Side-chain replacements in a minibinder for a bacterial HTH arsR-type domain-containing protein

Target, an HTH arsR-type domain-containing protein: MQLACADGRVVVDVVMISDSSIRELKTYYRALADPTRLRIVQILATEGDQVVSDLVRRLRVSQPLVSWHLHRLKRAGLVRAAREGREVRCSFDRERFAQLHDRGYRTLMNRFGPQVLTGR

Starting binder: SKEALERELVRLGRKKMRLEEETERLRPGNWTAEEVELAERYDREWDETARAYYDVLEEEAAQ

Predicted starting complex, target first:
Amino acid sequence: MQLACADGRVVVDVVMISDSSIRELKTYYRALADPTRLRIVQILATEGDQVVSDLVRRLRVSQPLVSWHLHRLKRAGLVRAAREGREVRCSFDRERFAQLHDRGYRTLMNRFGPQVLTGR
Amino acid sequence: SKEALERELVRLGRKKMRLEEETERLRPGNWTAEEVELAERYDREWDETARAYYDVLEEEAAQ
């Protein structure tokens, strides 16, 4: 693969997006592109940490499906989970959310699109 | 039905979760193209089923 990214052209009008950078953004956006996951993020960001059983009750969605949603959010780096006794406590990773939001903005607001990755 | 759609979502999610956990354990950060493609196929199937599921939820909320 002929990838020339992130170097001198990143400071100019040419977008220097690697395949891994786009894949990471896709994972992030996919994690947020679901009504239940958006609600989970909103609860954690505005009300603080929650145990999984409370999320299940509040969302009125089965525990296995909530667990899947949380897995998706954790894989994207937006949520952390820690076992506390018999329960799992979830927290929102504000710093990583801000980092991903900013990266998405800068990547998408580049007006020239990605550098040609396959060469000529 | 709503219940059947939910069961399918759980089934697809569990298959993907298991694939991701096993693959990351074996090849941290270095998945093969085949593993990536399989995970993406589960995503597409999940998304199609979820669309139907959320349509049902919207109809119920209108009642």

All structures and effects on binding described here are computed predictions, not measurements.

1. The binder bearing V10W is predicted to engage the target far less tightly than the starting design, which remains the baseline. V10, in the binder's first helix, rests against target P64 and L65. With tryptophan there, the binder cannot be placed reliably, probably because the ring is too large for the space.

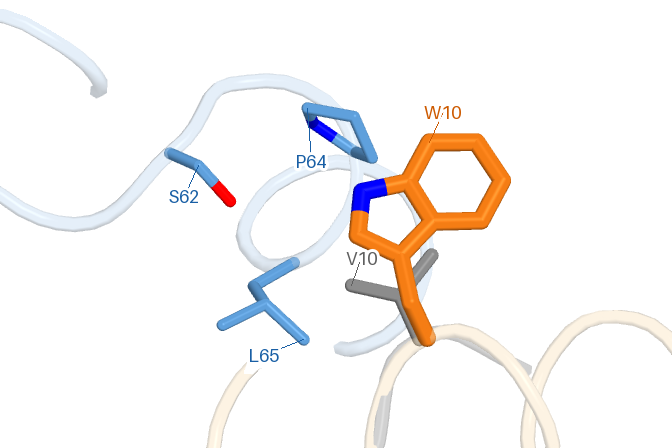
V10W beside target S62, P64 and L65, with the old side chain gray, the new one orange and target residues blue. Each close-up shows one of several predicted models, with close polar atoms joined by dashes; only those that persist from model to model count as bonds in the text.

2. The V36E variant's predicted affinity increases, and it becomes the baseline. Valine at this second-helix position has no lasting target contact, whereas glutamate forms a salt bridge with target R23. A longer, polar side chain seems better suited to this spot.

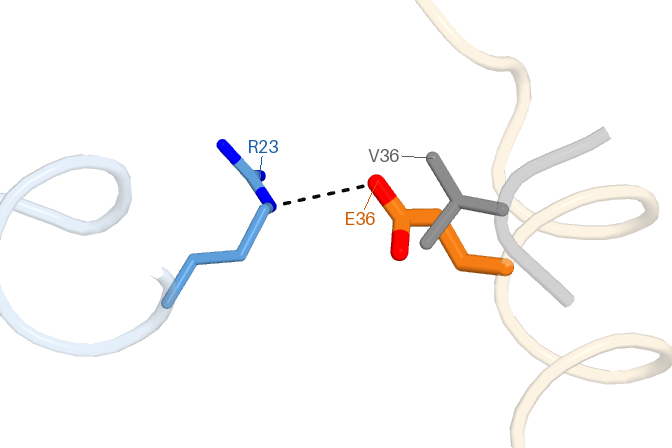
V36E with target R23.

3. Following K2R, the modelled complex is about equally stable, so the baseline keeps lysine. K2, at the start of the first helix, has no consistent partner, and arginine only grazes target R60, apparently too lightly to matter.

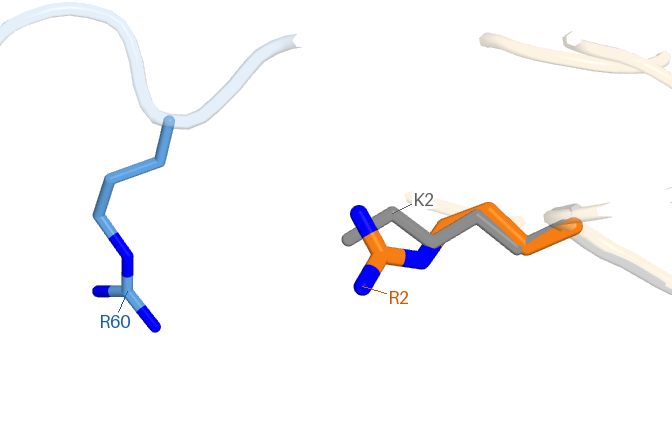
K2R with target R60.

4. The binder bearing A52E is expected to engage the target more tightly than the baseline does, and the replacement is carried forward. Neither residue makes a lasting target contact from this second-helix position, so the contacts do not explain the gain.

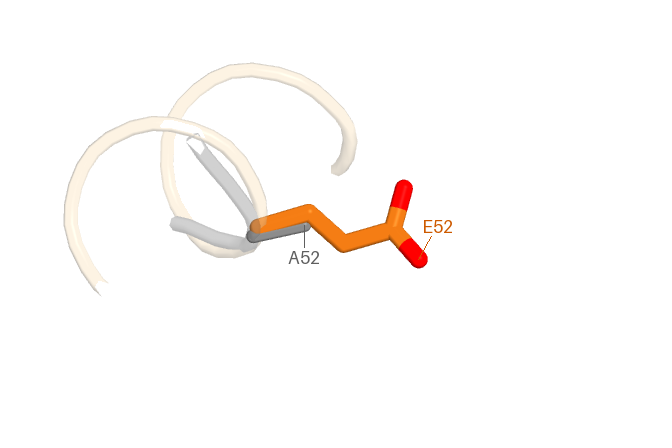
A52E, with no target residue near enough to draw.

5. The D47S variant's computed affinity drops sharply, and aspartate stays. D47, in the second helix, forms a salt bridge with target R30. Serine is shorter and uncharged, and the variant has no dependable binding mode, suggesting that this charge pair helps anchor the binder.

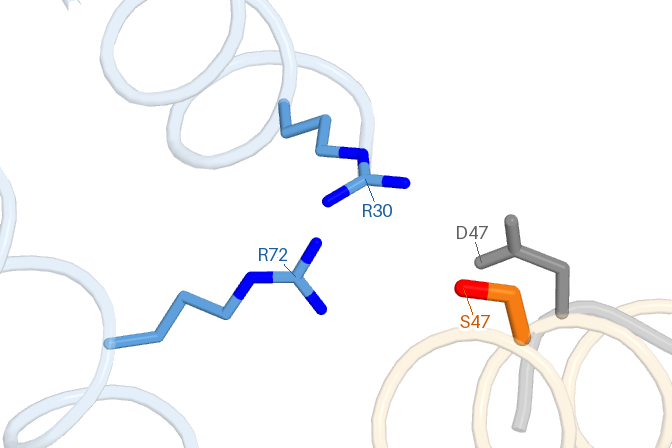
D47S with target R30 and R72.

6. Following W46Q, the complex is predicted to be far less stable, and the baseline is unchanged. The binder's W46 lies against target W68 and H69 from the second helix. Glutamine leaves the binder's placement uncertain, probably because a flexible amide cannot supply the same broad aromatic surface.

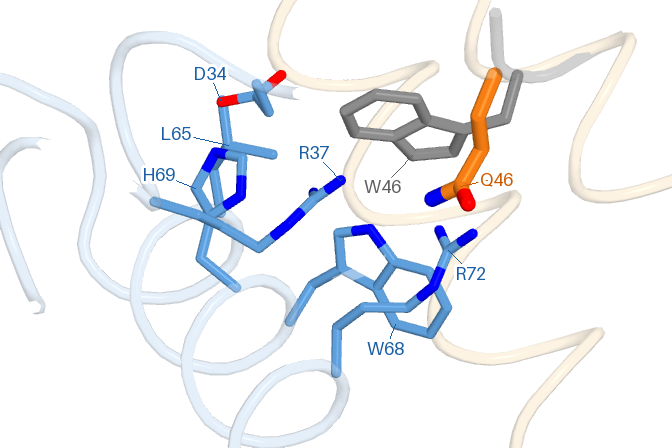
W46Q laid onto the earlier design's pose, with target D34, R37, L65, W68, H69 and R72.

7. The binder bearing Y54Q is modelled as binding much less tightly than the baseline and is set aside. Y54, late in the second helix, hydrogen-bonds to target D34 and T36 and sits against D34 and P35. Glutamine keeps only the P35 contact, so being polar appears insufficient without tyrosine's shape and reach.

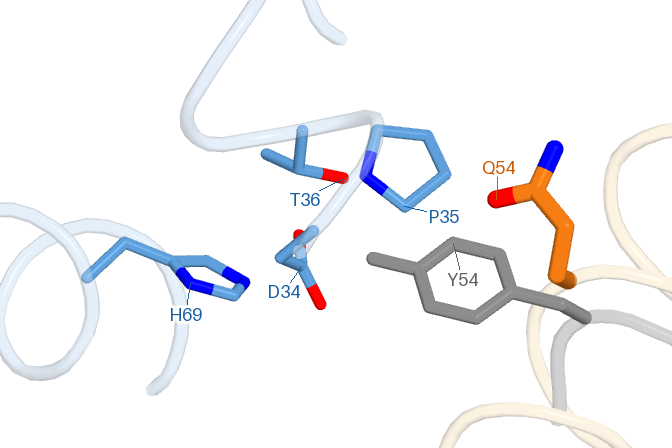
Y54Q with target D34, P35, T36 and H69.

8. The E40D variant's predicted affinity rises, making it the new baseline. Both acids form a salt bridge from the second helix to target K26, and binder E36 now also nestles against target R23. The shorter side chain may hold the same charge pair with less flexibility to lose on binding.

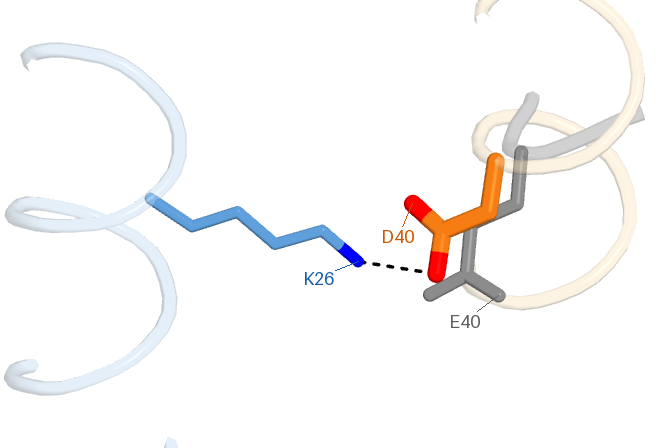
E40D with target K26.

9. Following G13Y, the computed complex is much less stable, so glycine stays. G13, in the first helix, only brushes target W68. Tyrosine contacts target S67 and W68, but the binder shifts. Although some new packing appears, binder V10, M17 and E36 lose their packing against target L65, W68 and R23, respectively, and binder K16 approaches the like-charged target R75. Glycine probably leaves room for the helix to sit close.

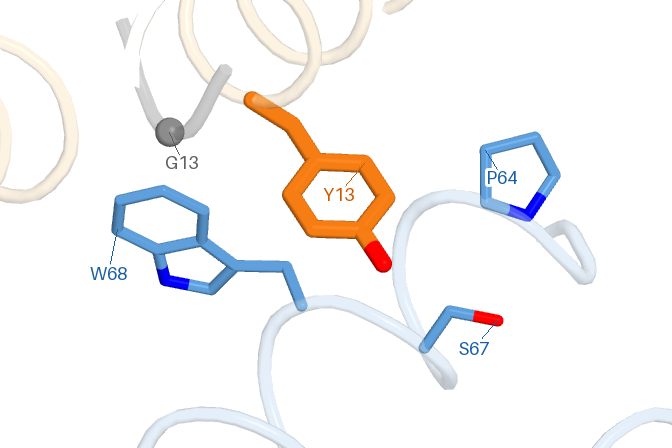
G13Y with target P64, S67 and W68.

10. The binder bearing E6A is predicted to hold the target far less tightly than the baseline does, and it is dropped. In this baseline, E6 leans against target L65 from the first helix. Alanine makes no lasting contact, presumably because it is too short to reach.

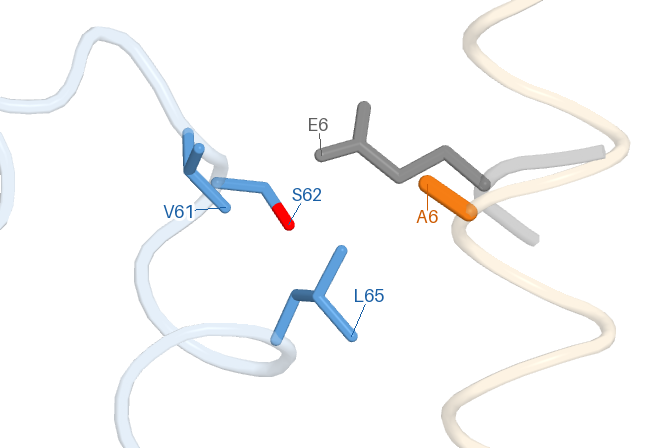
E6A with target V61, S62 and L65.

11. The M17D variant's modelled affinity increases, and it becomes the baseline. M17, in the first helix, lies against target W68 and H71. Aspartate instead hydrogen-bonds to W68 and forms salt bridges with target R72 and R75, which likely suits this basic patch better. Binder E20 gains a salt bridge to R72 while losing its H71 hydrogen bond and R75 packing, and binder K16 comes off W68. New hydrogen bonds also join binder K2 to the backbone of target R60, and the backbone of binder G13 to W68.

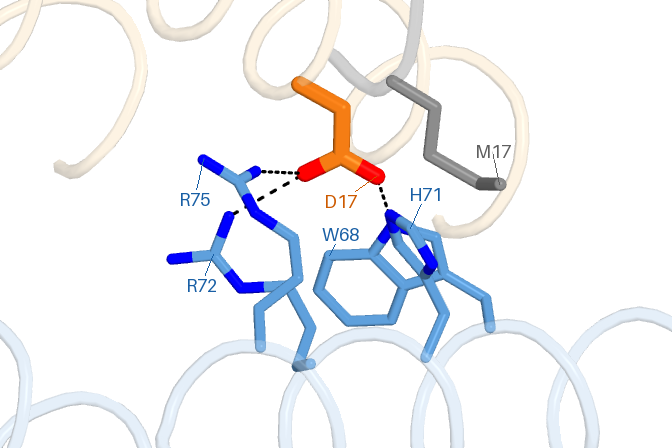
M17D with target W68, H71, R72 and R75.

12. Following V10M, the complex is expected to be far less stable, and valine is retained. Methionine still touches target P64 and L65, but contacts rearrange elsewhere. Binder D47 loses its salt bridge to target R30, binder D43 its packing there, and binder K2 its hydrogen bond. New contacts, including a salt bridge from binder D40 to R30, apparently do not compensate. As with tryptophan, extra bulk may disturb how the binder sits.

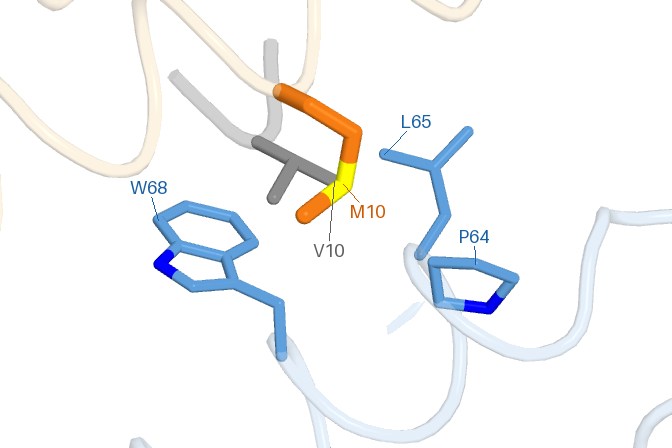
V10M with target P64, L65 and W68.

13. The binder bearing R14H is predicted to engage the target about as tightly as the baseline, which keeps arginine. Either residue only skims target W68 from the first helix, so this side chain seems to contribute little.

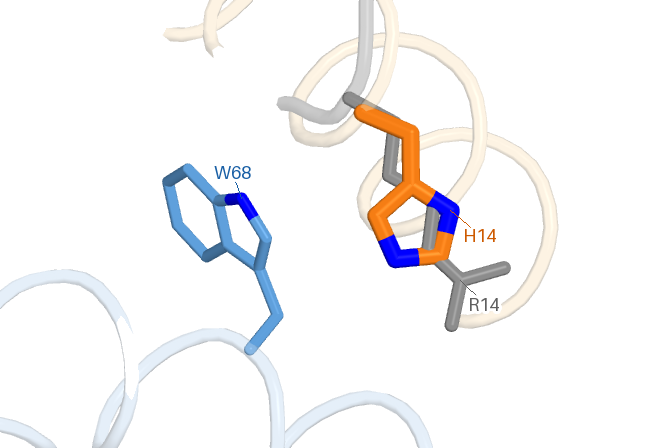
R14H with target W68.

14. The W46F variant's computed affinity falls steeply, and tryptophan stays. Phenylalanine keeps the contact with target W68 but loses target H69, and binder E20 loses its salt bridge to target R72. Together with W46Q, this suggests that the site needs the full span of tryptophan's double ring.

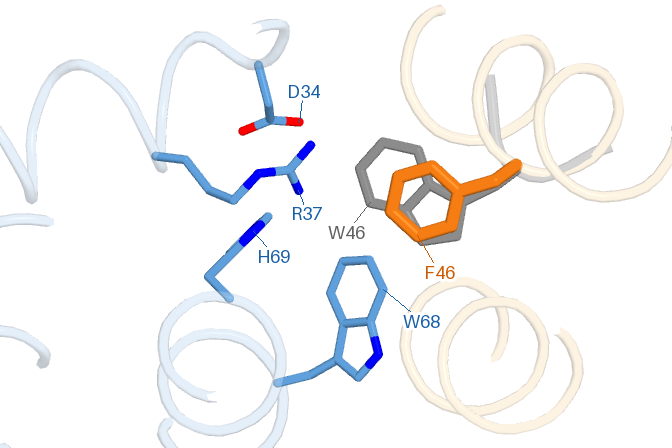
W46F with target D34, R37, W68 and H69.

15. Following G29Q, the modelled complex is about as stable as before, and the baseline stands. This binder loop residue hydrogen-bonds to target R23 through its backbone in both versions, which is probably why the side chain makes little difference.

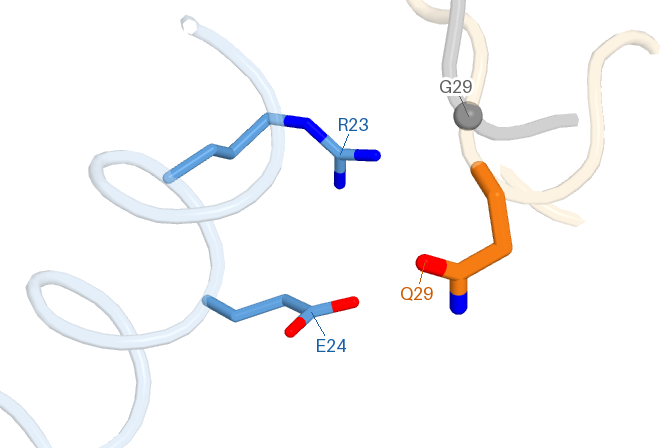
G29Q with target R23 and E24.

16. The binder bearing Y54A is expected to bind far less tightly than the baseline and is not kept. Alanine removes the ring that lies against target D34 and P35, along with the hydroxyl available to target D34 and T36. No reliable bound arrangement emerges, supporting the idea that tyrosine anchors this end of the helix.

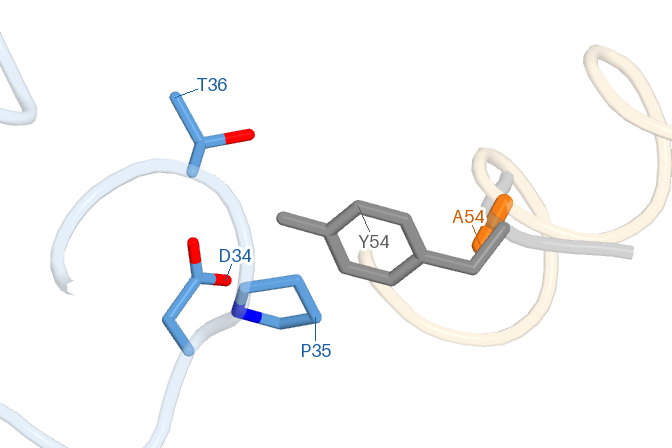
Y54A with target D34, P35 and T36.

17. The E36Q variant's predicted affinity is roughly maintained, and the baseline keeps glutamate. The salt bridge with target R23 fades to a glancing contact, while binder E20 gains packing against target R75. The advantage over valine in trial 2 may therefore owe more to length or polarity than to charge.

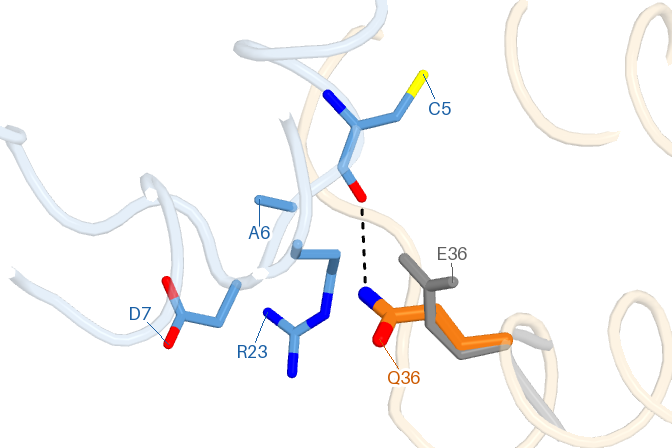
E36Q, with the old binder laid onto the new pose, beside target C5, A6, D7 and R23.

18. Following D17S, the complex is computed to be much less stable, so aspartate stays. Serine hydrogen-bonds to target H71 but gives up the bond to target W68 and the salt bridges with R72 and R75. Since aspartate also outranks methionine, negative charge seems to be what matters here.

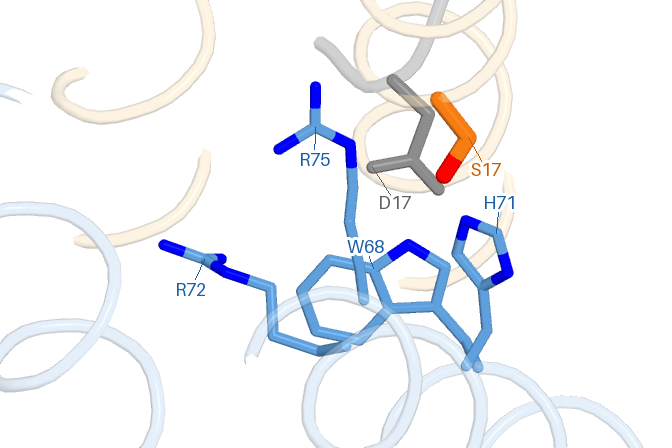
D17S with target W68, H71, R72 and R75.

19. The binder bearing E6R is predicted to engage the target far less tightly than the baseline does, and glutamate is retained. E6 here hydrogen-bonds to the side chain and backbone of target S62 while touching target L65. With arginine, the binder has no trustworthy placement, plausibly because a longer hydrogen-bond donor has replaced an acceptor.

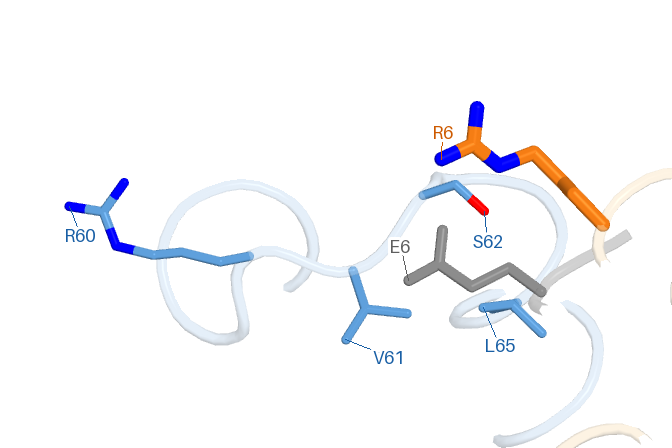
E6R with target R60, V61, S62 and L65.

The best design overall carries M17D/V36E/E40D/A52E. It has a confidently modelled interface and is predicted to bind far better than the starting binder.

Final binder: SKEALERELVRLGRKKDRLEEETERLRPGNWTAEEEELADRYDREWDETAREYYDVLEEEAAQ

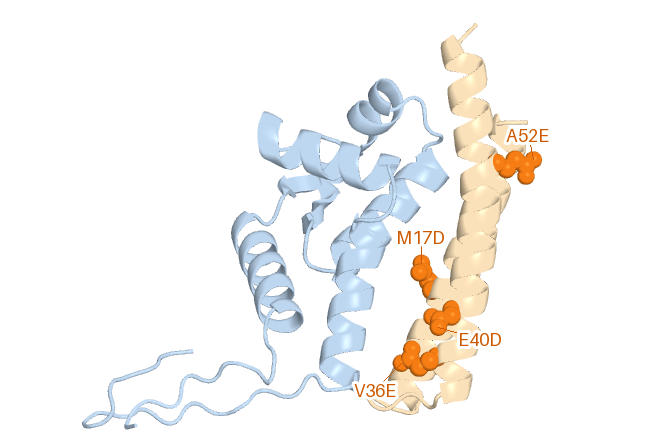
The final complex, with the target pale blue, the binder pale orange and side chains that differ from the start as orange spheres.

The predictions favor a binder that meets this target's basic residues with acidic ones. Binder D17 and E20 pair with target R72 and R75, binder D43 and D47 with target R30, and binder D40 with target K26. Serine at 17 or 47 is very costly, and aspartate is preferred over glutamate at 40. Binder position 36, beside target R23, accepts glutamate or glutamine. Glutamate is also favored over alanine at 52, though no contact explains why.

The modelled interface also depends on shape. It favors binder W46 against target W68 and H69, binder Y54 at target D34, P35 and T36, and binder E6 at target S62 and L65. Binder L9 and V10 cover the nonpolar patch around L65, while the replacements tried at binder positions 2, 14 and 29 make little difference. The predictions argue against shrinking the aromatic anchors, removing the acid at 6, 17 or 47, or adding bulk at V10 or G13, where a larger residue can make new contacts and still leave a poorer fit.